# An antibody Fv against a TetR/AcrR family regulator

The target, a TetR/AcrR family transcriptional regulator from Anaerobacillus: MARRKVERATLFSATETLLIEQGYQGFHLKALSERLKIGRSTLYEYYASKEELITDYLVHMLDEIIEECSEIKKTDPIGQLKEMLKIFLKYSQLHQIVLVIPFIDPHHSPKVEEALADLKRDHVLLYERISRLIEEGKIERAIRDDIETAVIAGMIFNAIQVPNVMQISEEKWSEKVLDILFNGIGIK

The starting Fv: VH: EVKLEESGGGLVQPGGSMKLSCATSGFTSDKVIVDWVRQSPEKGLEWVAEIINLEDEPATYYAESVKGRFTISRDDSKRRVYLQMNTLRAEDTGIYYCTGSNSLLGYPHYWGQGTLVTVSA VL: DVVMTQTPLSLPVSLGNQASISCRSSQSPQLFAPFNDVHWYLQKPGQSPKLLIYKISFRDSGVPDRFSGSGSGTDFTLKISRVEAEDLGVYFCSQELLFLWTFGSGTKLEIK

The site is mostly helical, with a loop running from target Ile104 to His107. At the outset, light-chain CDR-L1 lies against target Val98, Ile101, Leu119, Lys120, His123, Tyr127 and Phe157. CDR-H3, CDR-L2 and light-chain Tyr54 meet the loop, while CDR-H2 reaches target Arg121 and Leu125. Numbering is sequential along each chain, rather than by an antibody scheme.

All structures and outcomes here are computed from models of the interface, and none is measured.

## Heavy-chain L54M

The first candidate, heavy-chain L54M, is predicted to leave binding about the same. In CDR-H2, the leucine rests against target Arg121, whereas the more flexible methionine finds no lasting partner. The hydrogen bond from heavy-chain Tyr61 to target Glu128 also disappears, so this edge of the interface seems forgiving. The starting Fv remains the parent sequence.

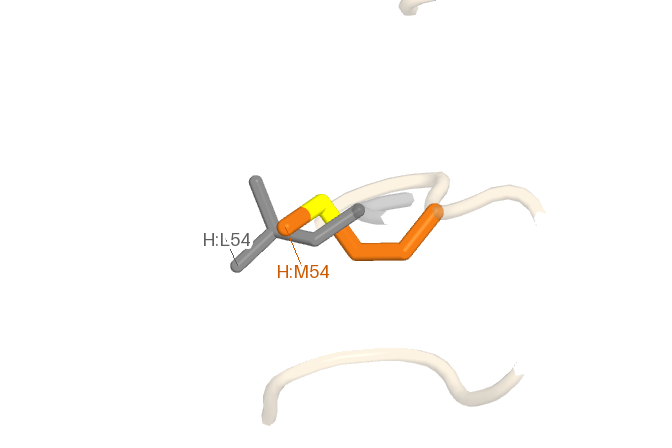
Heavy-chain L54M, with the old binder laid onto the new pose, the old side chain gray and the new one orange; target residues, blue in these close-ups, are too distant to appear. Only one of the repeated predictions is pictured each time, with dashes for its possible hydrogen bonds; only those that persist from model to model count as bonds in the text.

## Heavy-chain L104I + light-chain L98F + F99H

With heavy-chain L104I + light-chain L98F + F99H, the modelled interface deteriorates. In CDR-H3, the isoleucine contacts target Ala117 where leucine met Arg121. In CDR-L3, the bulkier Phe98 trades target His123 and Val124 for Tyr127, and His99 picks up Val124. The contacts are mainly reshuffled, and the loss cannot be assigned to any one mutation.

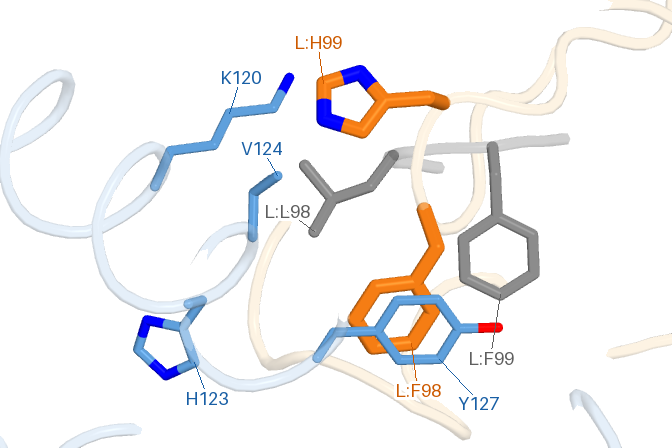
Light-chain L98F + F99H beside target Lys120, His123, Val124 and Tyr127.

## Heavy-chain Y107H

Heavy-chain Y107H is predicted to impair binding severely. This CDR-H3 tyrosine lies against target Pro106, and the histidine instead makes a hydrogen bond to target His107. Aromatic rings pack well on proline, and a smaller, more polar ring may cover the loop less well, though that exchange hardly explains so large a drop.

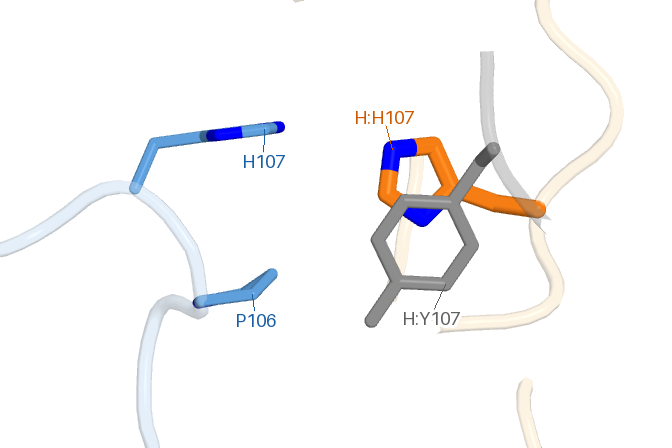
Heavy-chain Y107H with target Pro106 and His107.

## Light-chain F99H

On its own, light-chain F99H is expected to give a weaker binder. Phe99 has no steady contact with the target in the parent sequence, while histidine again reaches target Val124. Placing a polar ring against a hydrophobic side chain may cost more in lost hydration than it returns. This mutation could account for some of the earlier triple mutant's decline.

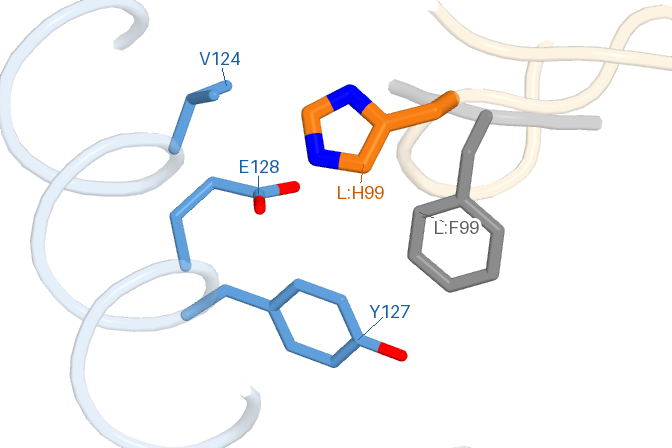
Light-chain F99H near target Val124, Tyr127 and Glu128.

## Heavy-chain Y107H + light-chain Q30L + F32Q

Combining heavy-chain Y107H + light-chain Q30L + F32Q makes little difference to predicted binding. The histidine now only grazes target Pro106 and His107. In CDR-L1, Leu30 brushes target Asn158 just as glutamine did, and Gln32 gives up the phenylalanine's packing against target Tyr127. Heavy-chain Leu105 also loses its packing on target Lys120, and light-chain Lys55 its hydrogen bond to the target Ile104 backbone.

Nothing in these contacts explains why Y107H is tolerated here, but its cost evidently depends on context. The parent sequence is unchanged.

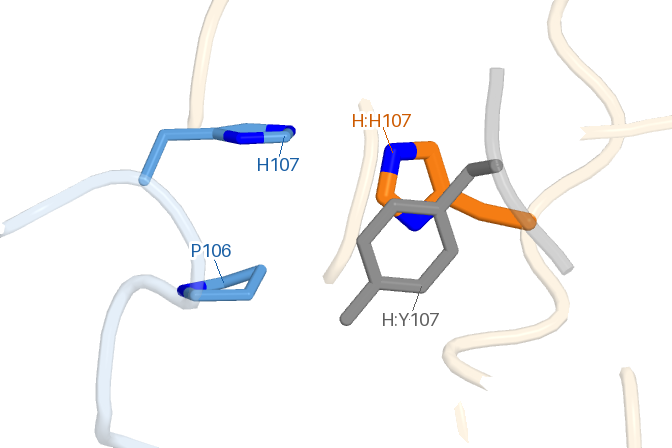
Heavy-chain Y107H in the triple mutant, with target Pro106 and His107.

## Light-chain F35Y

Light-chain F35Y is predicted to diminish binding. Phe35 of CDR-L1 sits among target Ile101, Leu119, Lys120 and His123. Tyrosine keeps all of these neighbours and adds a hydrogen bond to His123. The likely reading is that this largely nonpolar pocket prefers a plain ring, and the new bond does not repay the cost of burying a hydroxyl.

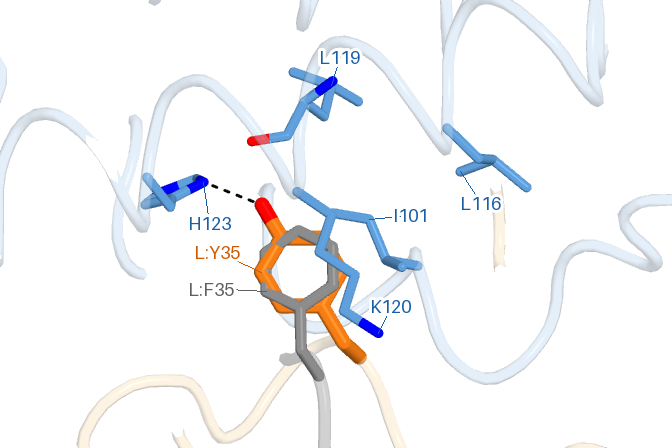
Light-chain F35Y among target Ile101, Leu116, Leu119, Lys120 and His123.

## Heavy-chain Y107F + light-chain F35T + Y54G

The candidate carrying heavy-chain Y107F + light-chain F35T + Y54G is expected to be a far weaker binder. It cannot be placed reliably on the target, so only the old contacts can guide us. Threonine is too small to replace the ring in the Phe35 pocket. Glycine removes a framework tyrosine that hydrogen-bonds to target Asp105 and His107 and lies against Pro106. Both losses look more drastic than removing the hydroxyl of heavy-chain Tyr107, but the effects are not separated.

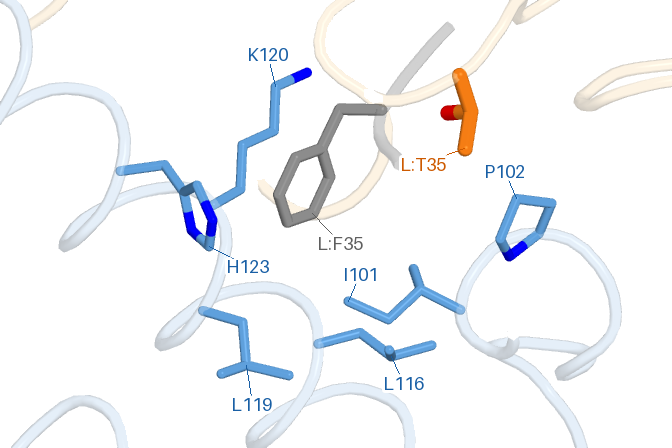
Light-chain F35T, laid onto the earlier design's pose, with target Ile101, Pro102, Leu116, Leu119, Lys120 and His123.

## Heavy-chain L105I + light-chain F35K + L98V

Heavy-chain L105I + light-chain F35K + L98V is predicted to be very harmful, and again no trustworthy pose emerges. In the parent sequence, heavy-chain Leu105 nestles against target Pro106, Leu116, Ala117 and Lys120, and its backbone hydrogen-bonds to Lys120. A β-branched isoleucine may fit there poorly. Light-chain Lys35 would bring a positive charge into the pocket beside target Lys120, while Val98 shortens the side chain that meets target His123 and Val124. Any of these could contribute.

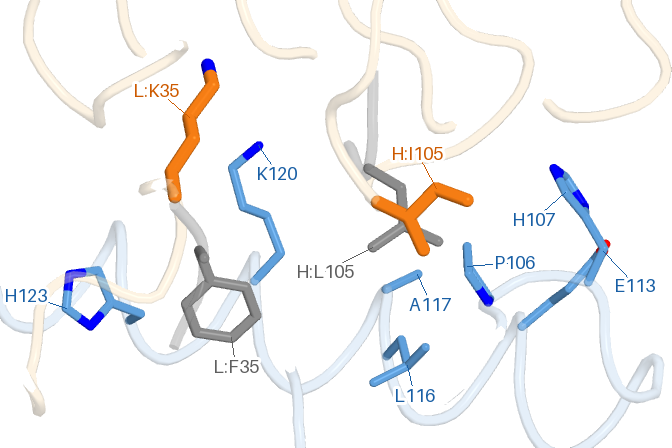
Heavy-chain L105I + light-chain F35K, with target residues including Pro106, Leu116, Ala117, Lys120 and His123.

## Heavy-chain L104S + Y107E + light-chain K55V

The modelled interface deteriorates with heavy-chain L104S + Y107E + light-chain K55V. Ser104 leaves target Arg121 and merely skims Glu113, Glu114 and Ala117. The glutamate swaps packing on target Pro106 for a hydrogen bond to target His107. In CDR-L2, valine cannot make the lysine's hydrogen bonds to the backbone of target Ile101 and Ile104.

Light-chain Ala33 and Phe58 gain some packing, but heavy-chain Tyr61 and Leu105 lose contacts. Stripping hydrophobic surface from CDR-H3 is one plausible cause of the decline.

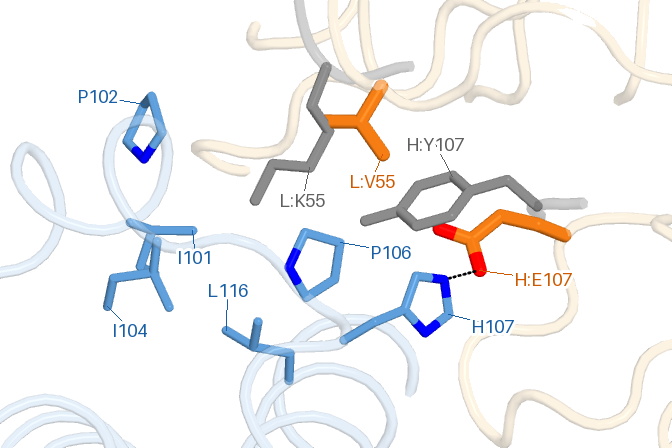
Light-chain K55V + heavy-chain Y107E, with target Ile101, Pro102, Ile104, Pro106, His107 and Leu116.

## Heavy-chain V32S + I52L + light-chain W101R

Heavy-chain V32S + I52L + light-chain W101R is predicted to boost binding. These positions lie in CDR-H1, CDR-H2 and CDR-L3, respectively, and none holds a steady contact with the target before or after mutation. They may alter how the binding loops are supported, but the contacts offer no explanation and no single mutation can take the credit. This candidate becomes the parent sequence.

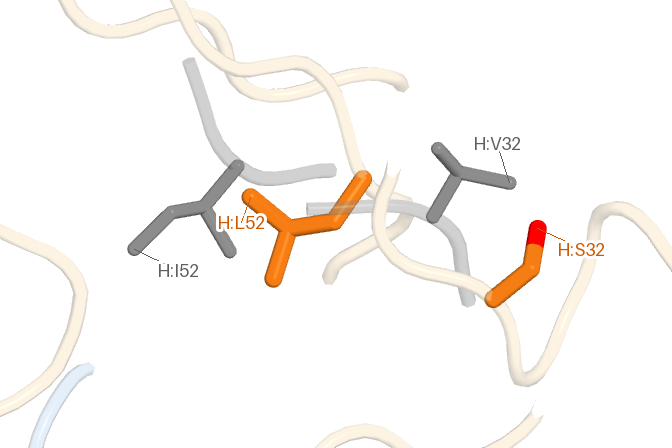
Heavy-chain I52L + V32S, with no target residue near enough to be drawn.

## Heavy-chain E55D + light-chain Q30V + R101Q

From the new parent sequence, heavy-chain E55D + light-chain Q30V + R101Q is expected to yield a weaker binder. The shorter aspartate no longer reaches target Leu125, Val30 loses a faint contact with target Asn158 and Gln161, and light-chain position 101 still has no target partner.

CDR-H3 adjusts too. Ser103 and Tyr107 gain hydrogen bonds to target Glu113 and His107, respectively, while Tyr107 leaves target Pro106 and the Leu104 backbone loses a hydrogen bond to target Lys120. Which change matters most is unclear.

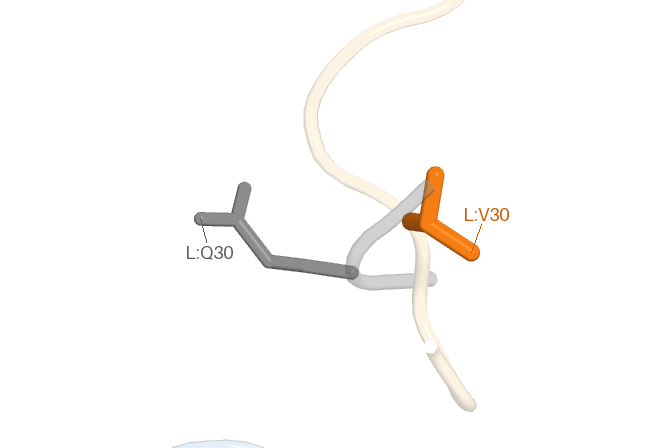
Light-chain Q30V, with the old binder laid onto the new pose and no target residue within drawing range.

## Heavy-chain E55A + Y107L + light-chain F35E

Predicted binding falls steeply with heavy-chain E55A + Y107L + light-chain F35E. The alanine and leucine make only glancing contacts, and Glu35 does little more than brush target Ile101, abandoning the rest of the pocket. Light-chain Phe32 shifts from target Tyr127 to His123, Phe157 and Ile160, and light-chain Tyr54 loses its hydrogen bond to target His107. A carboxylate in place of Phe35 is a strong suspect, consistent with the other substitutions there, although it is not tested alone.

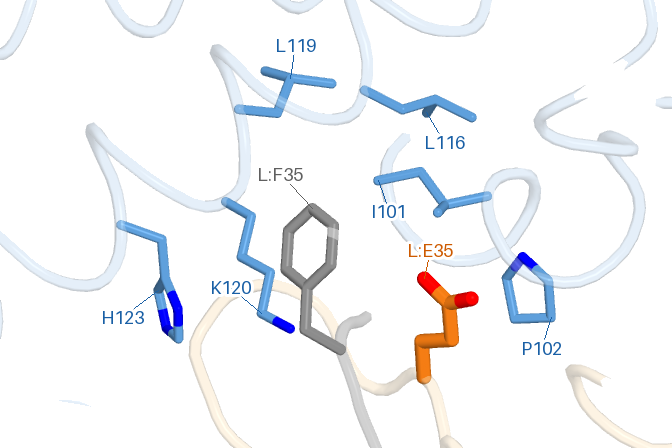
Light-chain F35E with target Ile101, Pro102, Leu116, Leu119, Lys120 and His123.

## Light-chain K55N

Light-chain K55N is predicted to improve binding. The lysine hydrogen-bonds to the backbone of target Ile101 and Ile104 and lies against Pro102, whereas asparagine only grazes Pro106. Around it, light-chain Ala33 and Pro34 settle against target His123, and heavy-chain Tyr107 trades packing on target Pro106 for a hydrogen bond to target His107. Heavy-chain Leu104 loses its backbone bond to target Lys120, and light-chain Leu31 leaves target Gly154.

Removing a long, charged side chain may let the neighbouring loops seat better. Valine here belonged to a candidate predicted to be weaker, but two other mutations cloud that comparison. K55N is carried into the parent sequence.

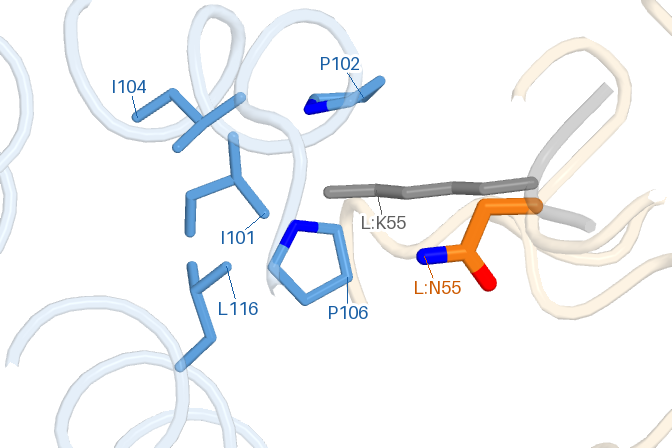
Light-chain K55N with target Ile101, Pro102, Ile104, Pro106 and Leu116.

## Heavy-chain S103N

Heavy-chain S103N is predicted to be harmless, with no clear benefit. The CDR-H3 serine hardly reaches target Glu113, while the longer asparagine lies against it and forms a hydrogen bond. Water probably satisfies these polar groups about as well as they satisfy each other. The mutation is not retained.

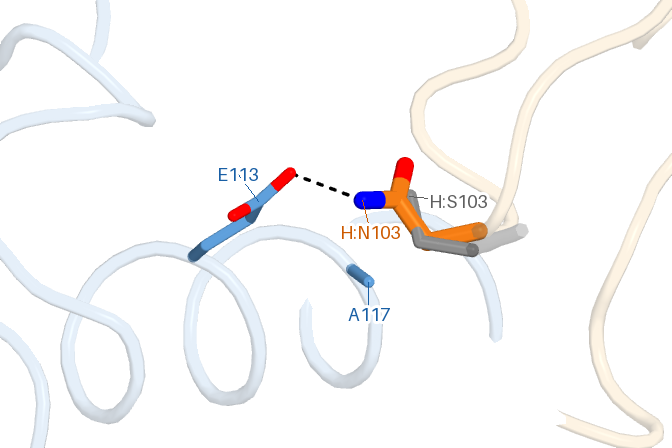
Heavy-chain S103N near target Glu113 and Ala117.

## Heavy-chain P58T

With heavy-chain P58T, the modelled interface is about as good as before. Neither residue at this CDR-H2 position engages the target. The backbone hydrogen bond from heavy-chain Leu104 to target Lys120 returns without evident benefit, and the parent sequence keeps its proline.

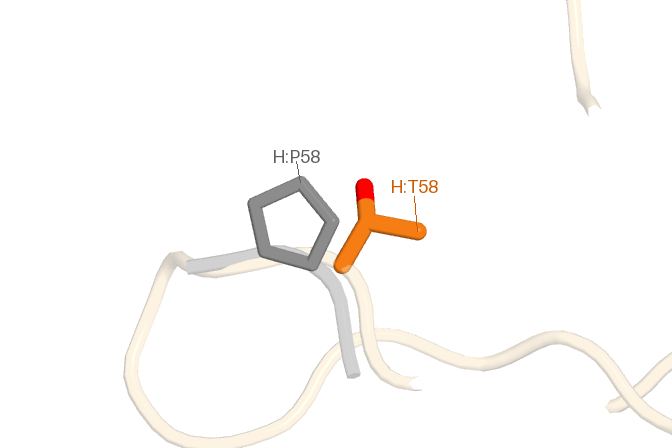
Heavy-chain P58T, with no target residue close enough to show.

## The resulting Fv

The best design carries heavy-chain V32S + I52L + light-chain K55N + W101R. It is expected to be a much stronger binder than the starting Fv, and its interface is modelled with confidence.

Its sequence: VH: EVKLEESGGGLVQPGGSMKLSCATSGFTSDKSIVDWVRQSPEKGLEWVAEILNLEDEPATYYAESVKGRFTISRDDSKRRVYLQMNTLRAEDTGIYYCTGSNSLLGYPHYWGQGTLVTVSA VL: DVVMTQTPLSLPVSLGNQASISCRSSQSPQLFAPFNDVHWYLQKPGQSPKLLIYNISFRDSGVPDRFSGSGSGTDFTLKISRVEAEDLGVYFCSQELLFLRTFGSGTKLEIK

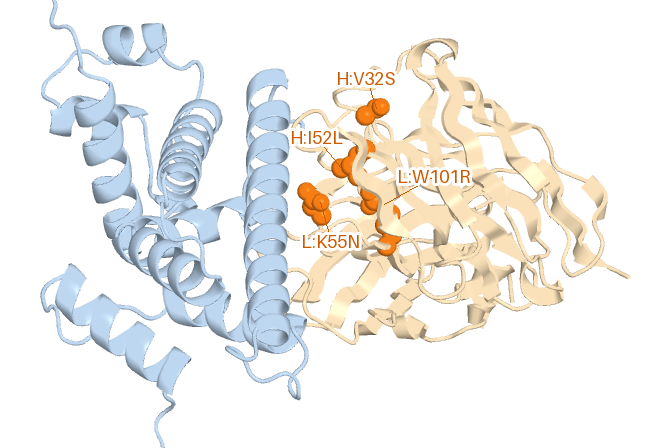
The whole final complex, with the target pale blue, the binder pale orange and the side chains that differ from the start as orange spheres.

## What this target wants from a binder

The predictions favor a hydrophobic core with polar partners around it. Light-chain position 35 is best left as phenylalanine, in the pocket formed by target Ile101, Leu119, Lys120 and His123. Heavy-chain Leu105 packs nearby on target Pro106, Leu116 and Ala117. In the final model, target Lys120 hydrogen-bonds to the Leu105 backbone and forms salt bridges with light-chain Asp37 and Glu96, acidic residues whose importance is untested.

Along the target loop, the models favor keeping tyrosine at heavy-chain 107 and light-chain 54, where it offers both a ring and hydrogen bonding, and they prefer asparagine to lysine at light-chain 55. Beside target Val124, light-chain 99 does better as phenylalanine than as histidine. Heavy-chain Ser32 and Leu52 and light-chain Arg101 are supported only as a set, while heavy-chain positions 54, 58 and 103 tolerate the substitutions tried.

The predictions argue against polar or charged groups in the Phe35 pocket, against removing several large contact residues at once, and against assuming that an added hydrogen bond makes a better interface.